User: The target is a phosphate ABC transporter substrate-binding protein from Betaproteobacteria: MHAYLKSALTLALCVPLLAAQAVDDSLAVIAHPGVPKVDATTLQRLYTGRAIEVAGSPVNVVNLTSGNPVRERFLTQVLKTDNERYIAYWTVRRHVGKGVPPRELRSTAEVIEFVQSTPGAVGYVGSADIKPGMNVVFKP

The starting nanobody, numbered sequentially: EVQLVESGGGLVQPGRSLTLSCAASGFTFSEYIMGWYRQAPGKQRELVAAIMDDSTYYADSVKGRFTISRDNAKNSIYLQMNSLRPEDTALYYCAAFGDENLSGYWGQGTQVTVSS

Expert: All structures and binding effects here are predictions, so they may be mistaken.

User: The first candidate changes the binder's M to W at position 52 and Y to W at position 57 in CDR2, and D to E at position 99 in CDR3. What happens?

Expert: M52 touches target V96 and K98, Y57 target H95, and D99 target R50. The candidate ranks better and becomes the running best. In a shifted pose, W52 adds target V92 and R93, W57 adds T91, and E99 adds Y89 and a salt bridge to R93. The larger side chains probably reach more of the helical surface.

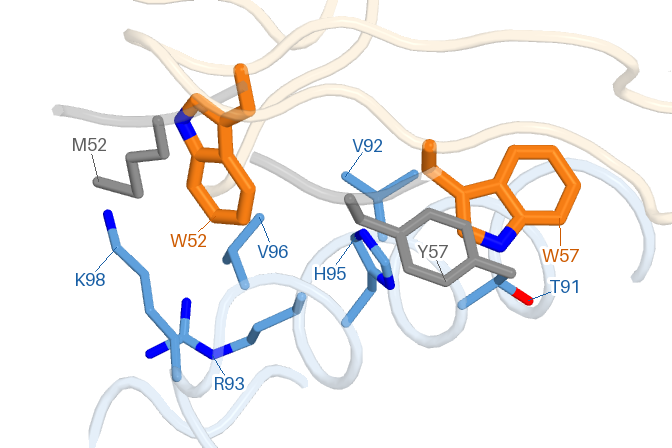
M to W at position 52 and Y to W at position 57 (old gray, new orange), with target T91, V92, H95 and V96 (blue). Only one of the repeated predictions is pictured each time, with dashes for its possible hydrogen bonds; some don't hold up in repeat predictions, and the text doesn't count them.

User: Building on that, what about W to T at position 57 with, in CDR3, F to L at position 97 and E to Q at position 100?

Expert: W57 covers target T91 and H95, F97 meets target A88 and Y89, and E100 pairs with target R50. This scores far below the running best. No reliable pose emerges to explain why.

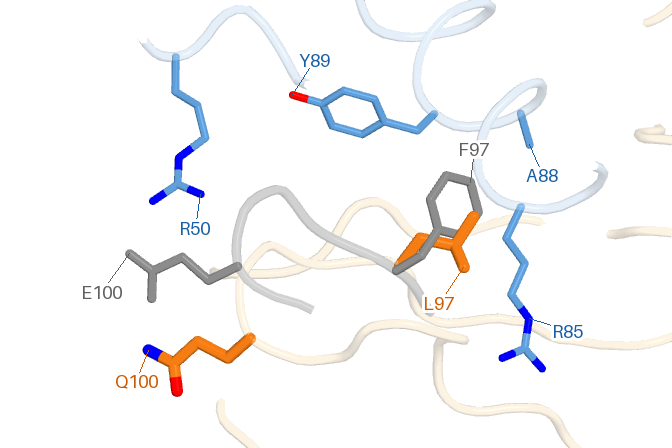
F to L at position 97 and E to Q at position 100, overlaid on the earlier pose near target R50 and Y89.

User: And W to D at position 52, T to P at position 56 in CDR2, and S to G at position 103 in CDR3?

Expert: W52 spans target V92, R93, V96 and K98, while T56 and S103 make backbone hydrogen bonds to target H95 and R85. The modelled interaction gets weaker. The binder shifts and both bonds disappear. D52 pairs with K98, perhaps a poor exchange for tryptophan's packing.

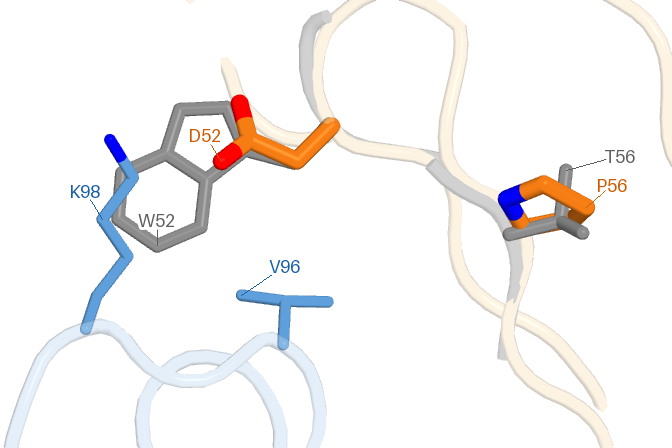
W to D at position 52 and T to P at position 56, overlaid near target V96 and K98.

User: W to E at position 52, W to Y at position 57 and E to D at position 99?

Expert: The tryptophans cover the surface around target H95 and V96, and E99 contacts target R50, Y89 and R93. The candidate ranks far worse. Its placement is too uncertain to interpret.

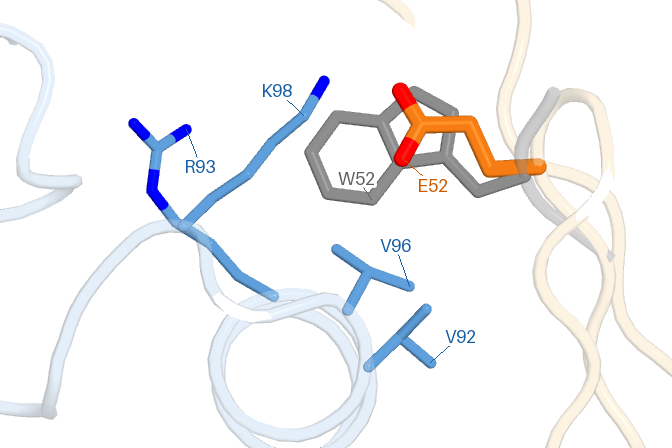
W to E at position 52, overlaid on the earlier pose near target V92 and V96.

User: How about S to A at position 55 in CDR2, E to Q at position 100 and S to T at position 103?

Expert: The originals contact target V96, R50 and R85, respectively. Binding is predicted to be much weaker. The pose moves, A55 and Q100 disengage, and T103 rests against target T81. Losing the R50 salt bridge may contribute.

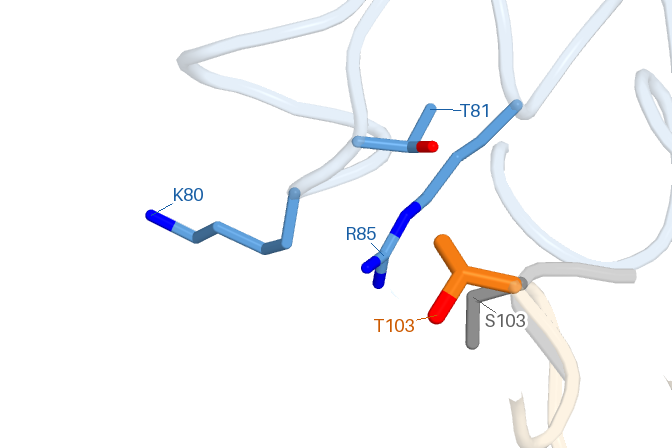
S to T at position 103, overlaid near target K80, T81 and R85.

User: E to D at position 31 in CDR1, N to D at position 101 in CDR3, and S to K at position 103?

Expert: Only S103 has a steady contact, its backbone bond to target R85. This scores above the running best and replaces it. K103 keeps that bond, neither aspartate engages, and framework W106 gains target E84. These contacts do not clearly explain the improvement.

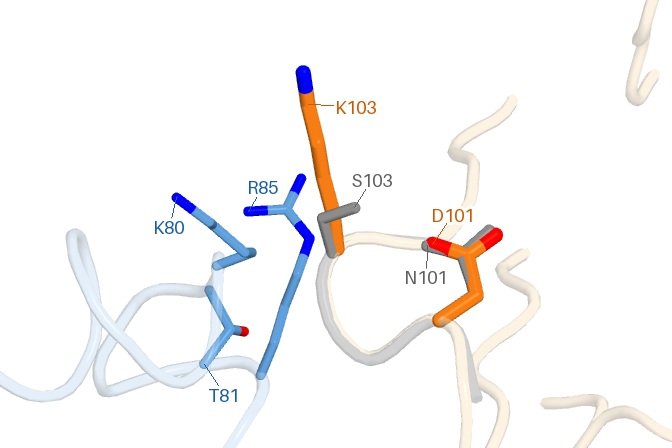
S to K at position 103 and N to D at position 101, with target K80, T81 and R85.

User: What about D to W at position 53 in CDR2, T to Y at position 56 and E to Q at position 100?

Expert: D53 and E100 form salt bridges with target K98 and R50, and T56 bonds to target H95. The candidate ranks worse. Y56 preserves the backbone bond, so the two lost bridges are the likelier cause.

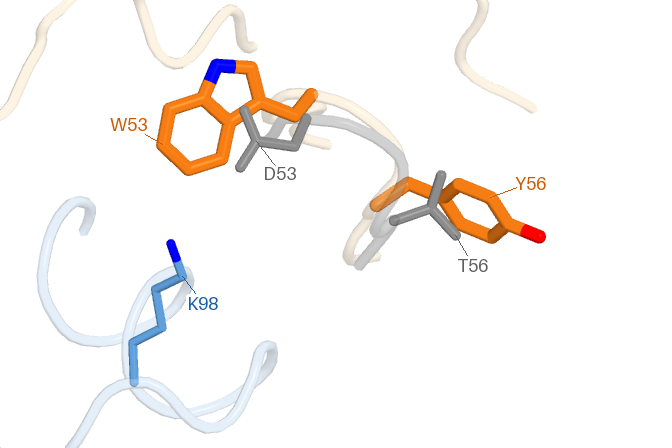
T to Y at position 56 and D to W at position 53, with target K98.

User: S to T at position 55 and T to P at position 56?

Expert: S55 touches target V96, and T56 has its backbone bond to target H95. The modelled interaction gets stronger, making this the running best. Both contacts persist. Framework Y37 gains hydrogen bonds to target E84 and R85, although binder R45 loses its bridge to E84. Proline may steady the loop, but it also appeared in a losing candidate, so context probably matters.

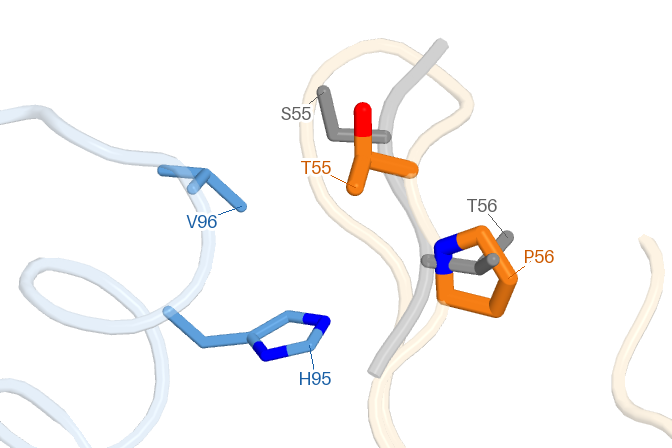
S to T at position 55 and T to P at position 56, with target H95 and V96.

User: T to P at position 55, with G to L at position 104 in CDR3?

Expert: T55 lies against target V96, and G104 grazes target R85. The pair is computed to be strongly unfavorable. Neither replacement holds a contact, and the binder shifts, possibly because both restrict the backbone.

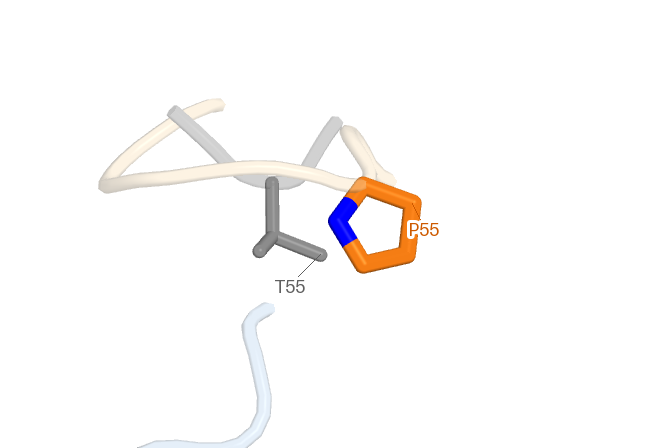
T to P at position 55, with the old binder overlaid on the new pose.

User: And E to F at position 99, E to I at position 100 and K to R at position 103?

Expert: The glutamates pair with target R93 and R50, and K103 bonds to target R85. This ranks far worse. F99 and I100 make backbone bonds to R50, but both salt bridges and the R85 bond vanish. Hydrophobic groups seem poor substitutes for acids beside these arginines.

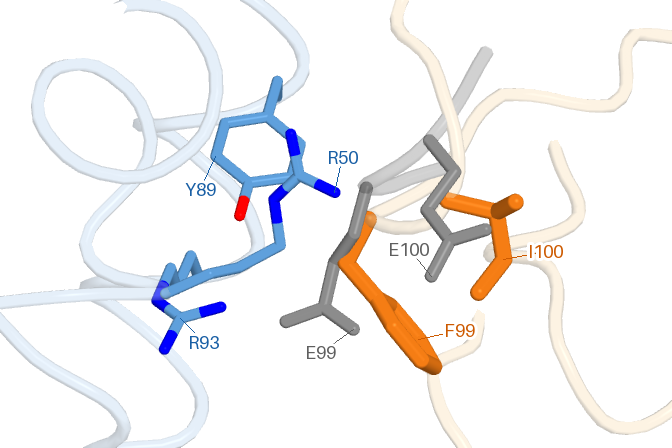
E to F at position 99 and E to I at position 100, with target R50, Y89 and R93.

User: W to Y at position 52, T to S at position 55, and A to E at position 96 in CDR3?

Expert: W52 spans target V92, R93, V96 and K98, T55 touches V96, and binder A96 brushes target R85. The candidate is predicted to bind much more weakly. S55 keeps its contact and E96 finds none. Y52 loses V92 and R93, suggesting that its ring is too small.

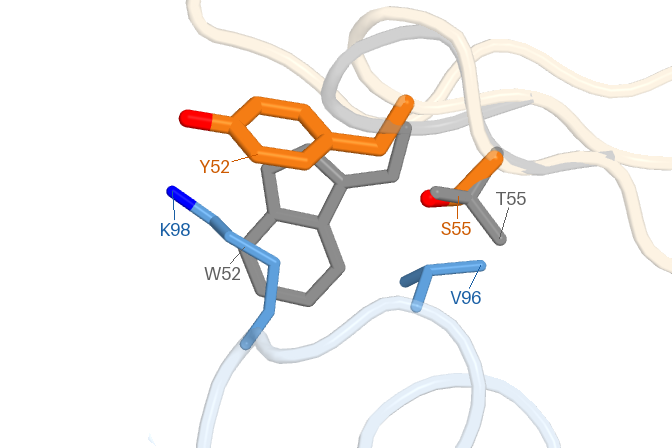
W to Y at position 52 and T to S at position 55, overlaid near target V96 and K98.

User: What of W to I at position 52, with G to Y at position 98 in CDR3?

Expert: W52 covers that same patch, and binder G98 skims target Y89. This scores far below the running best. I52 retains only the target valines, and Y98 makes no lasting contact. Reduced coverage or the loss of a flexible glycine could be responsible.

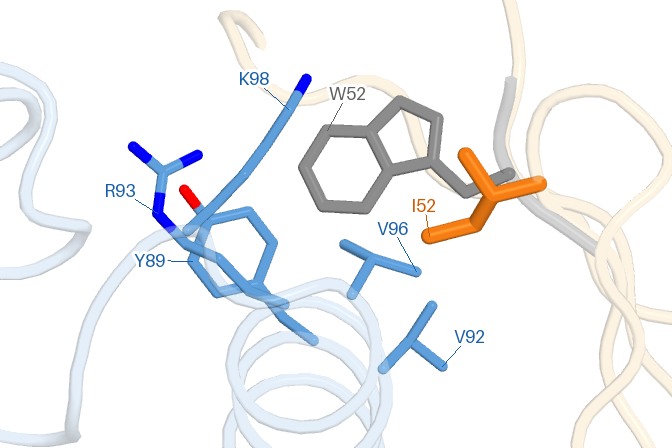
W to I at position 52, with target V92, R93, V96 and K98.

User: W to E at position 52 and E to R at position 100?

Expert: W52 packs around target V96, and E100 pairs with target R50. The modelled interaction gets much weaker. E52 bridges to target R93 and K98 but loses V92, while R100 puts a positive charge beside R50. Repulsion and lost packing probably outweigh the new bridges.

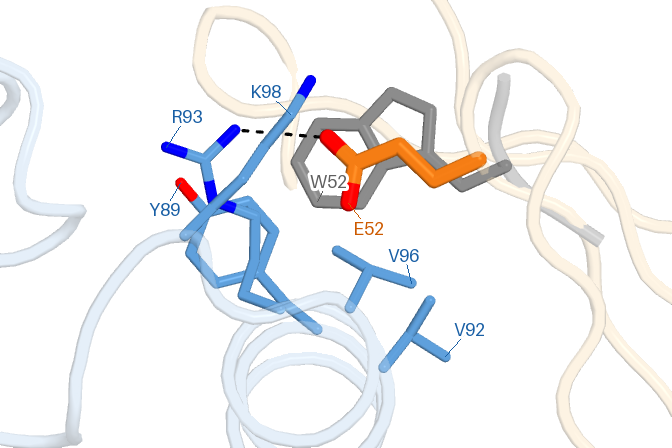
W to E at position 52, with target V92, R93, V96 and K98.

User: A to W at position 96, F to I at position 97 and G to D at position 104?

Expert: F97 sits against target R85, A88 and Y89, while A96 and G104 scarcely reach R85. The candidate ranks far worse. Without a dependable pose, the cause stays open.

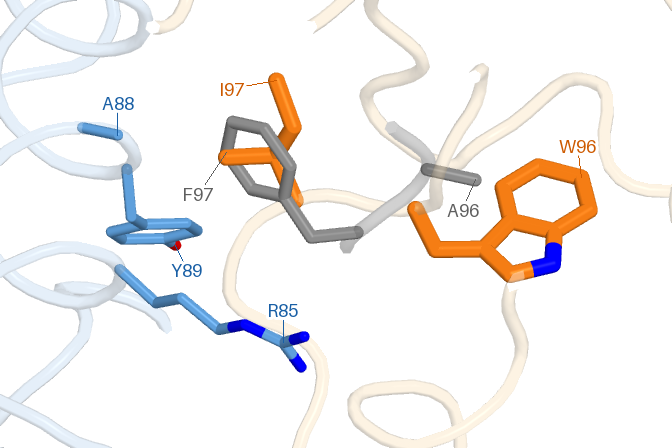
F to I at position 97 and A to W at position 96, overlaid on the earlier pose near target R85, A88 and Y89.

User: How about F to N at position 97 and L to D at position 102 in CDR3?

Expert: F97 contacts target R85, A88 and Y89. L102 packs against target T48, T81 and Y89, with a backbone bond to R85. These substitutions are computed to be highly unfavorable. The pose shifts, N97 keeps only Y89, and D102 pairs with target R50. This patch apparently prefers hydrophobic side chains.

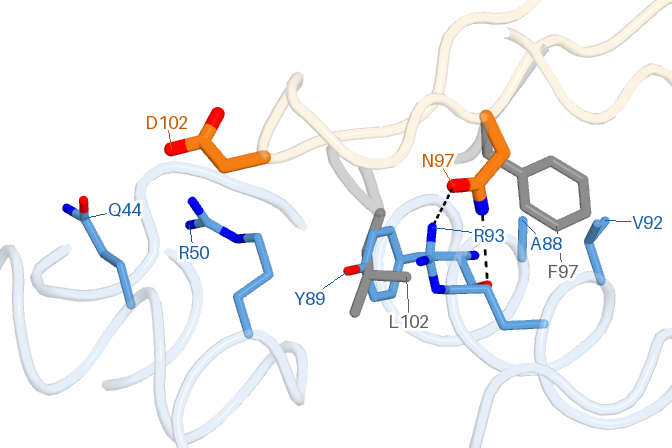
L to D at position 102 and F to N at position 97, overlaid near target R50, A88 and Y89.

User: E to D at position 99 and K to N at position 103?

Expert: E99 links target R50, Y89 and R93, and K103 bonds to target R85. Predicted binding is much weaker. D99 pairs with target R93 and K98 but leaves R50 and Y89, while N103 bonds to target K80 and T81. The binder moves, perhaps because aspartate cannot span the same distance.

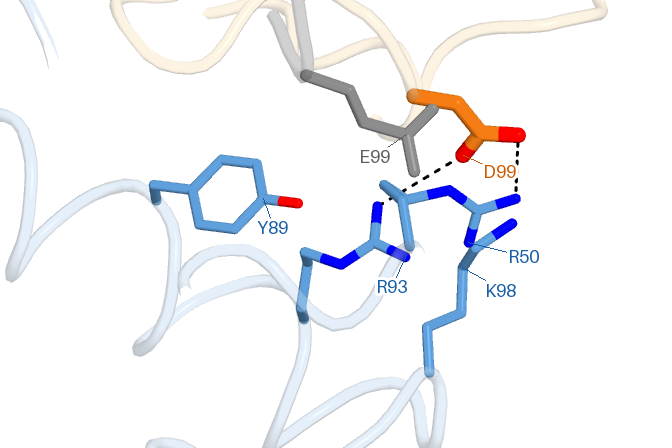
E to D at position 99, with target R50, Y89, R93 and K98.

User: W to Y at position 52, W to Y at position 57 and E to D at position 100?

Expert: The tryptophans lie along target T91 to K98, and E100 pairs with target R50. This ranks far worse. Y57 and D100 keep their partners, but Y52 loses target V92 and R93, and binder P56 loses its bond to target H95. Ring size at position 52 again seems important.

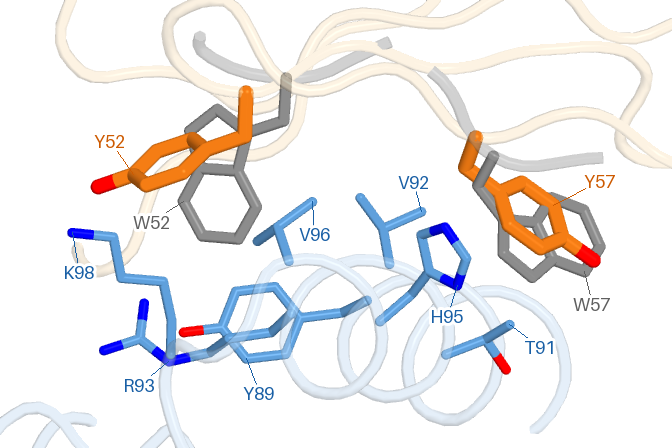
W to Y at positions 52 and 57, with target T91, V92, H95 and V96.

User: P to H at position 56, E to L at position 99 and G to D at position 104?

Expert: P56 bonds to target H95, E99 contacts target R50, Y89 and R93, and G104 grazes target R85. The candidate scores far below the running best. In a shifted pose, H56 disengages and L99 keeps only its backbone bond to R50. A new salt bridge from D104 to R85 apparently cannot compensate.

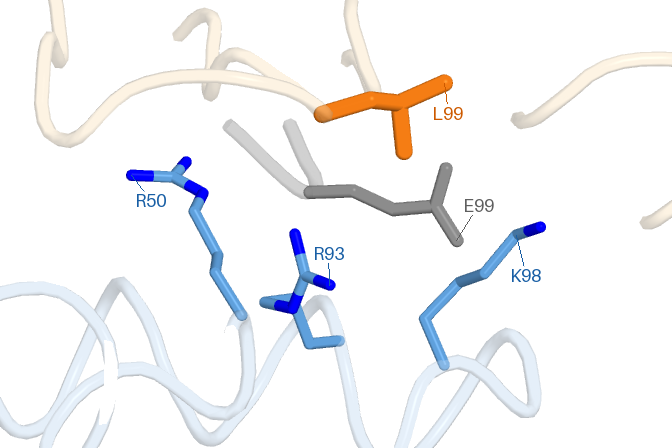
E to L at position 99, overlaid near target R50, R93 and K98.

User: Which design is best overall?

Expert: It carries the substitutions of the first, sixth and eighth candidates, and ranks far better than the start, with a confidently predicted interface: EVQLVESGGGLVQPGRSLTLSCAASGFTFSDYIMGWYRQAPGKQRELVAAIWDDTPWYADSVKGRFTISRDNAKNSIYLQMNSLRPEDTALYYCAAFGEEDLKGYWGQGTQVTVSS

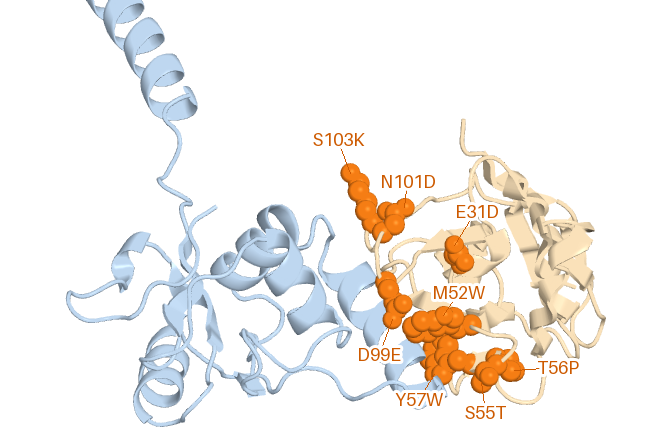
The final complex, with the target pale blue, the binder pale orange and substituted side chains as orange spheres.

User: What does this target want from a binder?

Expert: The predictions favor broad aromatic packing on its helical surface: binder W52 over target V92, R93, V96 and K98, W57 against T91 and H95, and F97 against R85, A88 and Y89, with hydrophobic L102 nearby. They also favor binder acids at positions 53, 99 and 100, facing target K98, R93 and R50, with glutamate's reach at 99. Hydrogen bonds complete the interface, from binder Y37 to target E84 and R85, and through the backbone at binder positions 56, 102 and 103.

Candidates that shrink the aromatics, remove those negative charges or replace the glycines at binder positions 98 and 104 rank worse, even when new salt bridges form. Because the substitutions always come in groups, each position's role remains an inference.